Biochemist: The target is an ANR family transcriptional regulator from Vibrio: MARKYSAYQKYIELAEQAALLERLNEYSEASIYWAEAVVCLLDTRSANLDWAVCRAEFCQHWATRLNVKKEQTHGA

The starting nanobody is: QLQLVESGGGLVQAGGSMRLSCAASGSTSDSATGWHRQAPGKQRELVAAISDTRTTYDDSVKGRFTISRDNTKNTVYLQMNSLKVEDTAVYYCARLVRLSSLEVYWGQGTQVTVSS

Backbone model:
Amino acid sequence: MARKYSAYQKYIELAEQAALLERLNEYSEASIYWAEAVVCLLDTRSANLDWAVCRAEFCQHWATRLNVKKEQTHGA
Amino acid sequence: QLQLVESGGGLVQAGGSMRLSCAASGSTSDSATGWHRQAPGKQRELVAAISDTRTTYDDSVKGRFTISRDNTKNTVYLQMNSLKVEDTAVYYCARLVRLSSLEVYWGQGTQVTVSS
């Protein structure tokens, strides 16, 4: 019982940090947190696992797009 | 396909140390790796996870266990110090290879027995 709570606690901590990083457009770093969250939940049958996978994919997509954007300098 | 080989388990006295290894054979890239354990009569549970350089630990092992990765050997380690009888379990590594399909590979499990 308590150990199942521990995995959920770790997920919450990782998810909160990932969400903060998403709000800061730090998608590459956010994806690292979401991937870790996925691993923390592998022993569970939780909708949170599906959510973490979904968010990790979202973050990887946007990390790629923003990296391309940063390499395209301003016309200035 | 990825094949995982776990090693390093065995019998150890309480207070002792042991290092587990999770080596992947073949070409591999993983998003994250975890160590999980299953004690007799209990469900498998998280011990530690590593993603890039980030690590997370179950509270029961924090400060005693260290997860690390050697990318040149495609191996993830779990260093276990100050072992307690309650750490007795079968330890499994899980490697998340591809997120989009939730492609995870599990090791065969290695027994760790801590005697008092």

Structural biologist: All structures and outcomes here are computed predictions, with nothing measured at the bench.

Biochemist: Numbering each chain sequentially, what does the binder substitution Thr55Ala do?

Structural biologist: Thr55, in CDR2, only grazes target Glu36. Alanine is predicted to be tolerated, with no gain, so the starting design remains the incumbent, our running best. The faint contact persists, suggesting that threonine's hydroxyl adds little here.

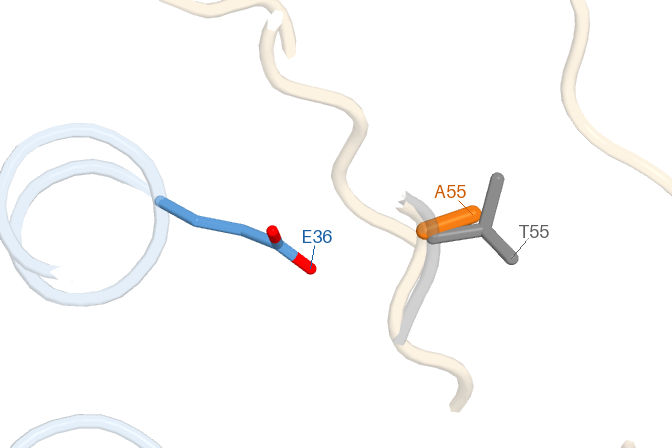
Binder Thr55Ala beside target Glu36, with the old side chain gray, the new one orange and target residues blue. The close-ups each come from a single predicted structure, whose polar contacts are dashed; the text goes by what most predictions agree on, which may be fewer bonds.

Biochemist: What about Ser31Tyr, in CDR1?

Structural biologist: The binder's serine brushes target Ala35 and Gln60. The substitution is predicted to be harmless but no better, and is not kept. Tyrosine rests against Gln60, which apparently is not enough to matter in this design.

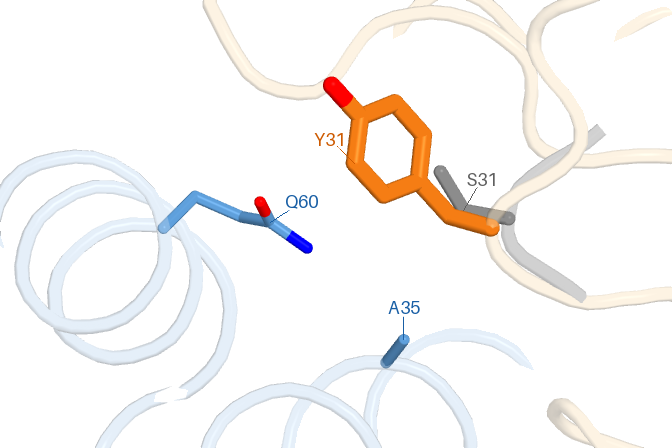
Binder Ser31Tyr with target Ala35 and Gln60.

Biochemist: And Thr56Leu, in CDR2?

Structural biologist: Thr56 lies against target Lys10 and hydrogen-bonds to target Glu36 through both backbone and side chain. Leucine underperforms in silico, and the variant cannot be placed reliably on the target. A likely cause is that leucine adds bulk while offering the carboxylate no hydroxyl.

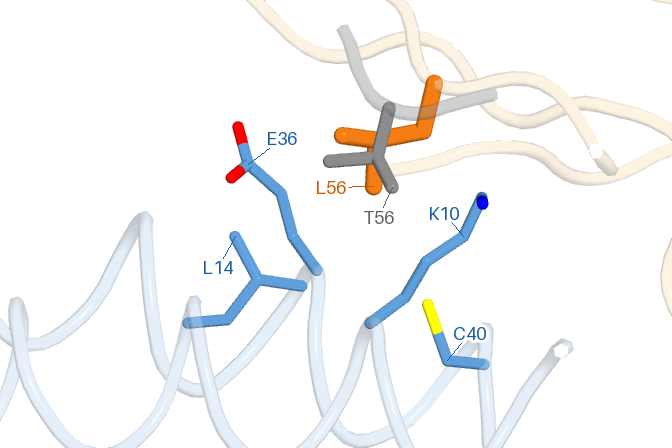
Binder Thr56Leu with target Lys10, Leu14, Glu36 and Cys40.

Biochemist: How does Ala32Leu fare?

Structural biologist: This CDR1 alanine sits against Ala35 and Val39, a turn apart on a target helix. Leucine is predicted to be very damaging. No dependable binding geometry emerges, perhaps because a methyl group fits this close approach and a longer, branched side chain does not.

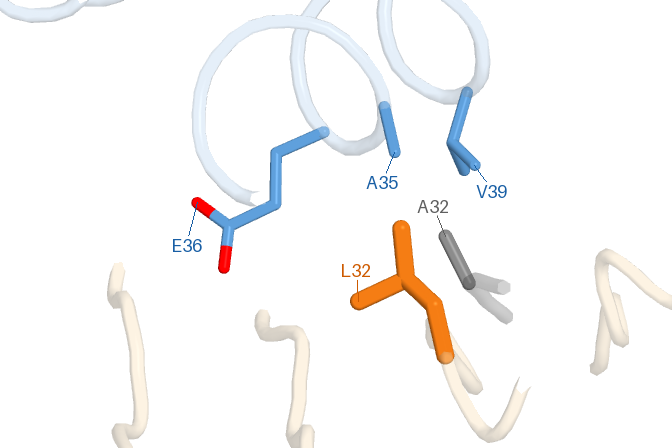
Binder Ala32Leu with target Ala35, Glu36 and Val39.

Biochemist: What about an aromatic residue there, Ala32Tyr?

Structural biologist: It replaces the same methyl group against target Ala35 and Val39, and it is expected to hurt. The binder's placement is again uncertain, consistent with a shortage of room for either shape.

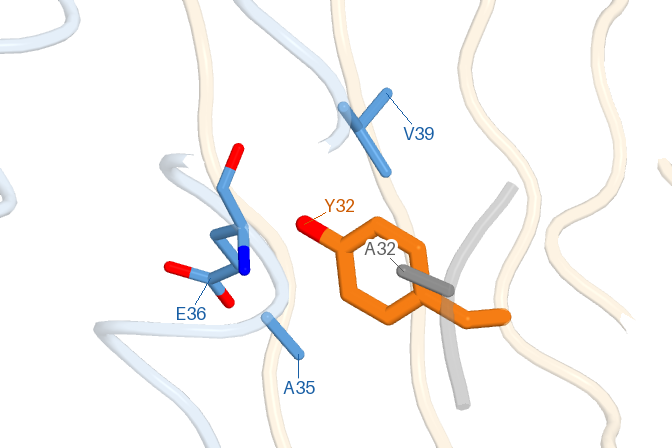
Binder Ala32Tyr with target Ala35, Glu36 and Val39.

Biochemist: What happens with Thr53Val?

Structural biologist: Thr53, in CDR2, has no consistent contact with the target. Valine is predicted to be highly advantageous, and this variant becomes the incumbent. It nestles against target Ile32 and Tyr33. Exchanging a hydroxyl for a methyl keeps the branched shape and probably suits that hydrophobic patch better.

Neighboring contacts shift too. Binder Ala32 and Ala49 now touch target Glu36, with Ala49 leaving target Val39. Binder Ser51 gives up its packing and hydrogen bond with target Ile32 and bonds to Glu36 instead.

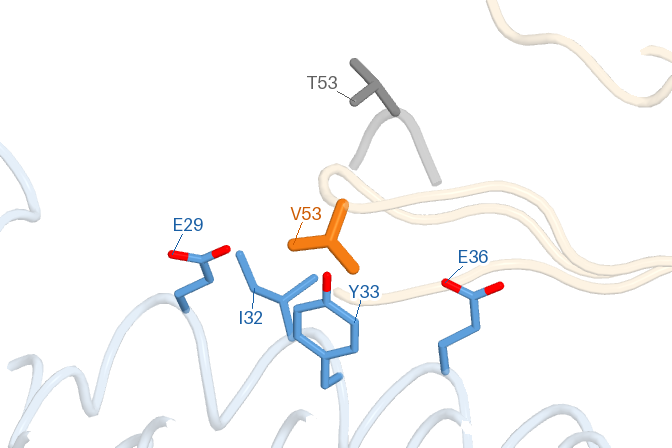
Binder Thr53Val in superposed models, with target Glu29, Ile32, Tyr33 and Glu36.

Biochemist: With Val53 carried forward, what does Asp58Gly do?

Structural biologist: Asp58, in CDR2, hydrogen-bonds to target Ser6. Glycine is predicted to weaken binding greatly. It makes no lasting contact with the target, so the lost bond is a plausible cause, possibly compounded by a more flexible backbone.

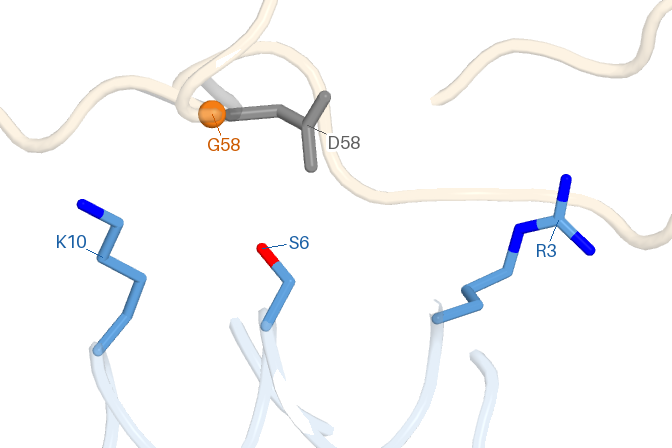
Binder Asp58Gly with target Arg3, Ser6 and Lys10.

Biochemist: And Thr56Lys?

Structural biologist: In the incumbent, Thr56 touches target Lys10 and Cys40 and hydrogen-bonds to target Glu36. This trial underperforms badly in silico and yields no trustworthy pose. Although lysine could in principle pair with a glutamate, it may be too long for this spot, and it would bring positive charge near Lys10.

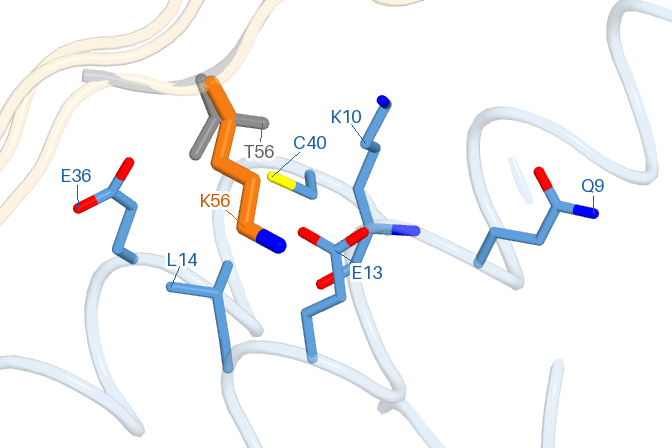
Binder Thr56Lys in superposed models, with target Lys10, Glu13, Glu36 and Cys40.

Biochemist: How does Ala32Tyr behave alongside Val53?

Structural biologist: Binder Ala32 now meets target Ala35, Glu36 and Val39. Tyrosine is predicted to be very harmful. The ring lies on target Ile32, Ala35 and Glu36, and binder Arg54 gains a hydrogen bond to target Tyr33 and a salt bridge to Glu36. However, binder His36 loses its hydrogen bond to the target Val39 backbone, and binder Ala49 and Asp52 lose packing. The ring seems to fit only by disturbing the surrounding interface.

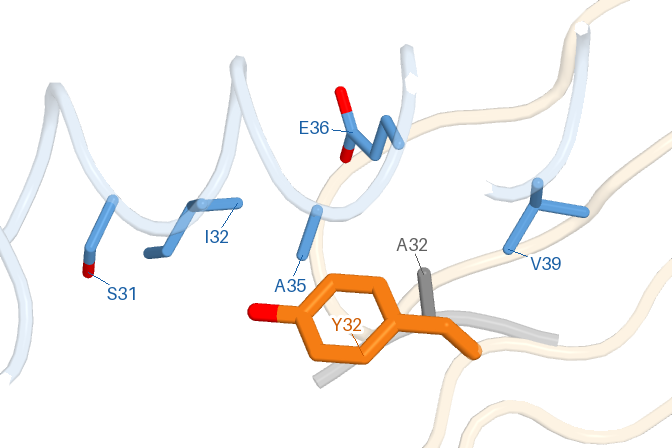
Binder Ala32Tyr with target Ser31, Ile32, Ala35, Glu36 and Val39.

Biochemist: What comes of Ser51Pro?

Structural biologist: Ser51, in CDR2, sits against target Glu36 and hydrogen-bonds to it. Proline is expected to hurt severely, and the modelled complex is too uncertain to interpret. Proline lacks the hydroxyl and restricts the backbone, and either could be responsible.

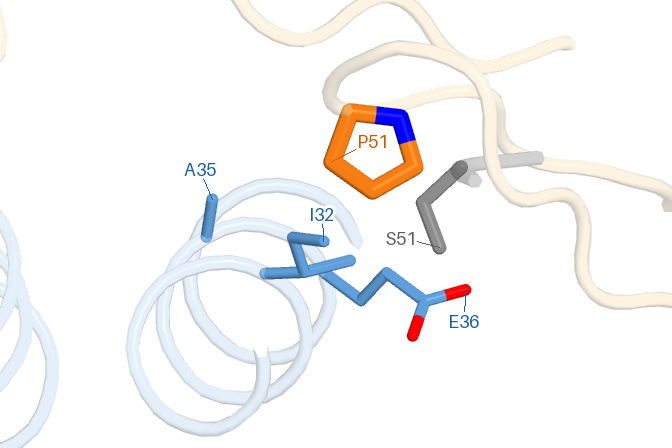
Binder Ser51Pro with target Ile32, Ala35 and Glu36.

Biochemist: And Ser51His?

Structural biologist: Here too the serine bonded to target Glu36 is replaced, and the change is predicted to be highly damaging. Histidine turns to target Ile32, touching it and hydrogen-bonding to its backbone. Binder Arg54, Thr56 and Tyr57 gain polar contacts, but binder Val53 comes off target Ile32 and Tyr33, and binder Ala32 off Glu36. The larger side chain probably displaces the loop from the hydrophobic patch.

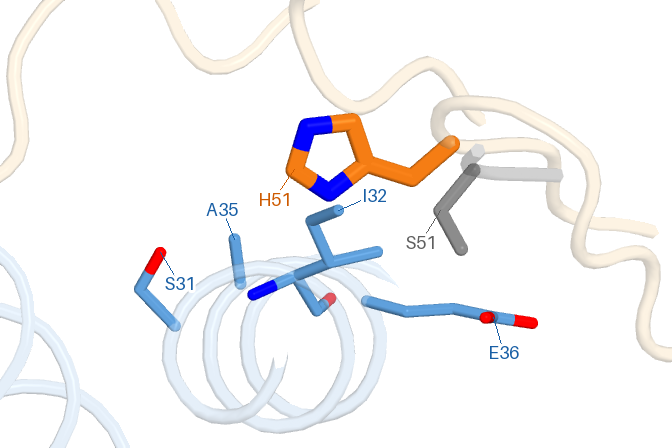
Binder Ser51His with target Ser31, Ile32, Ala35 and Glu36.

Biochemist: What about Ser51Asp?

Structural biologist: This swaps the hydroxyl facing target Glu36 for a carboxylate. It is predicted to weaken binding sharply, with no convincing arrangement of the two proteins. Repulsion between the acids is a reasonable guess, and all three replacements fit a need for a small hydrogen-bond donor.

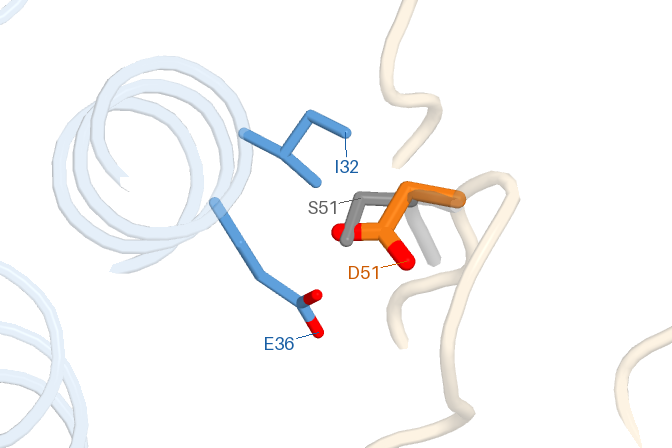
Binder Ser51Asp with target Ile32 and Glu36.

Biochemist: How does Ser31Tyr behave alongside Val53?

Structural biologist: Binder Ser31 now just skims target Ile32 and Ala35. The tyrosine variant outperforms the incumbent in silico and takes its place. The ring leans on Ile32 and the side chain hydrogen-bonds to target Gln60. Meanwhile binder Asp52 leaves Ile32, and binder Asp59 loses a backbone hydrogen bond to target Ser6. Since the same substitution makes no real difference with Thr53, Val53 may position the binder so that tyrosine reaches both partners.

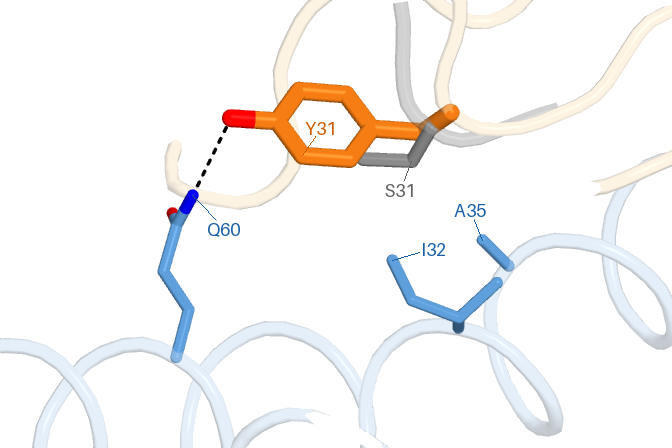
Binder Ser31Tyr with target Ile32, Ala35 and Gln60.

Biochemist: With Tyr31 and Val53 carried forward, what does Thr56Gln do?

Structural biologist: Thr56 still contacts target Lys10 and Cys40 and bonds to target Glu36. Glutamine is predicted to be strongly harmful, and it keeps only the Cys40 contact. Binder Tyr31 slides from target Ile32 to Ala35 and binder Ala32 loses packing, though binder Arg54 gains contacts. Polarity alone seems insufficient: like leucine and lysine, glutamine cannot supply a hydroxyl close to the backbone.

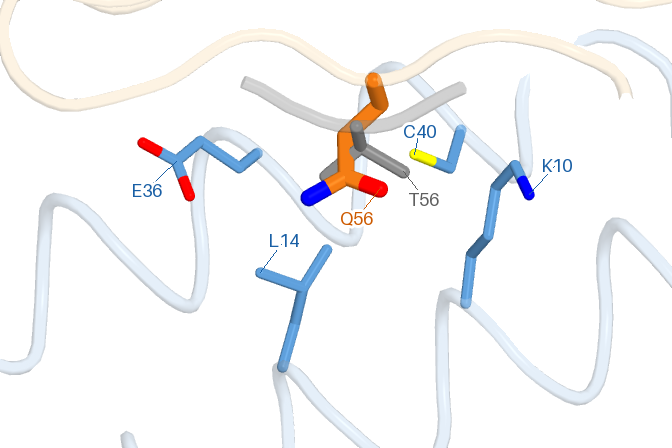
Binder Thr56Gln with target Lys10, Leu14, Glu36 and Cys40.

Biochemist: And Ala32Tyr on this incumbent?

Structural biologist: The alanine remains tucked against target Ala35, Glu36 and Val39. Tyrosine underperforms by a wide margin in silico, leaving the binder's position unresolved. Crowding would explain its poor showing in all three backgrounds.

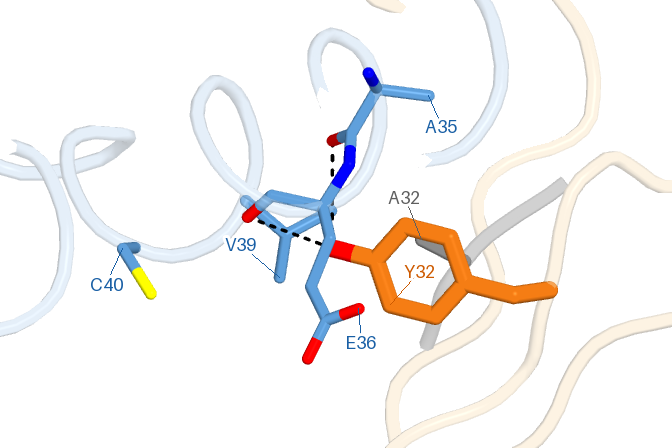
Binder Ala32Tyr with target Ala35, Glu36, Val39 and Cys40.

Biochemist: What happens with Val53Gly?

Structural biologist: Binder Val53 covers target Ile32 and Tyr33. Removing its side chain is expected to hurt a great deal. Glycine holds no stable contact, binder Tyr31 loses Ile32, and binder Ala32 and Ala49 lose target Glu36. New packing by binder Tyr31, Asp52 and Leu96 apparently cannot compensate. Together with the threonine comparison, this suggests that a nonpolar side chain here helps seat both CDR1 and CDR2.

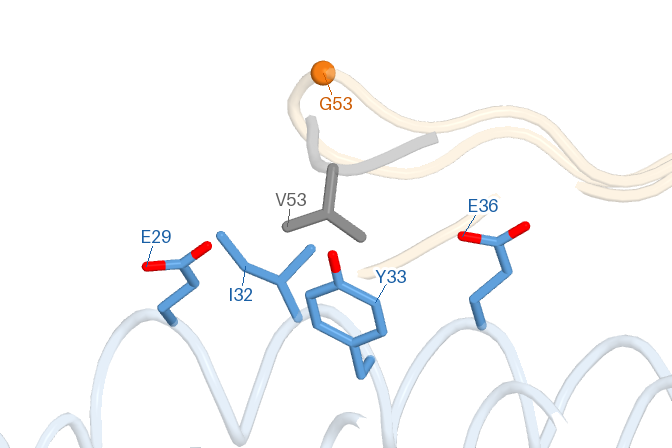
Binder Val53Gly with target Glu29, Ile32, Tyr33 and Glu36.

Biochemist: How does Thr55Tyr fare?

Structural biologist: Thr55 still makes only glancing contact with target Glu36. Tyrosine is predicted to be very damaging. It touches Glu36 just as lightly, so the contacts do not explain the result. Given that alanine is tolerated in the starting design, bulk might disturb the loop itself.

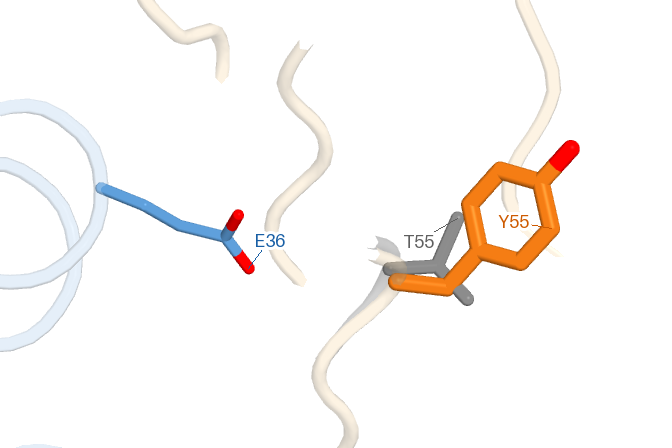
Binder Thr55Tyr with target Glu36.

Biochemist: And Gly34Leu?

Structural biologist: Gly34, in CDR1, is in marginal contact with target Val39. Leucine is predicted to weaken binding substantially, and no reliable pose results. There may be no space for its side chain, either against the helix or within the nanobody.

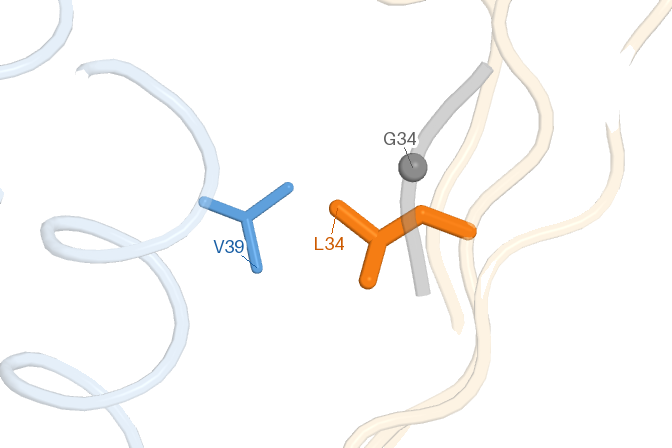
Binder Gly34Leu with target Val39.

Biochemist: Which design ranks highest overall?

Structural biologist: Ser31Tyr/Thr53Val, which far outperforms the start in silico and has a confidently predicted interface: QLQLVESGGGLVQAGGSMRLSCAASGSTSDYATGWHRQAPGKQRELVAAISDVRTTYDDSVKGRFTISRDNTKNTVYLQMNSLKVEDTAVYYCARLVRLSSLEVYWGQGTQVTVSS

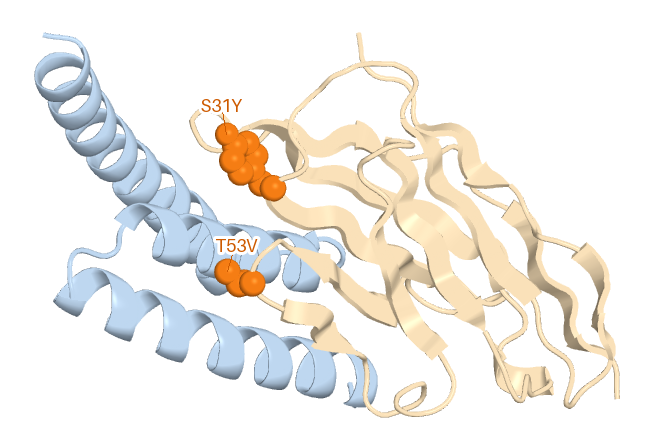
The whole complex, with the target pale blue, the binder pale orange and the Ser31Tyr/Thr53Val side chains as orange spheres.

Biochemist: So what does this target want from a binder?

Structural biologist: The predictions favor a close fit along the target helix bearing Ile32, Glu36 and Val39. They favor nonpolar valine at binder position 53 against target Ile32 and Tyr33 and, with that present, tyrosine at 31 spanning target Ile32 and Gln60. They also favor short hydroxyl side chains at binder 51 and 56 for target Glu36, alanine at 32, glycine at 34, and aspartate at 58, which in the final model engages target Ser6 and Arg3.

The binder's framework contributes too, with Arg44, Glu45 and Asp59 forming salt bridges to target Asp43, Arg3 and Lys10 respectively, while CDR3 leucines and valine add hydrophobic packing. No trial tests those positions.

The predictions disfavor bulk at binder 32, 34 and 55, replacing the hydroxyl residues at 51 and 56 with larger, charged or rigid ones, and stripping the side chains from 53 or 58.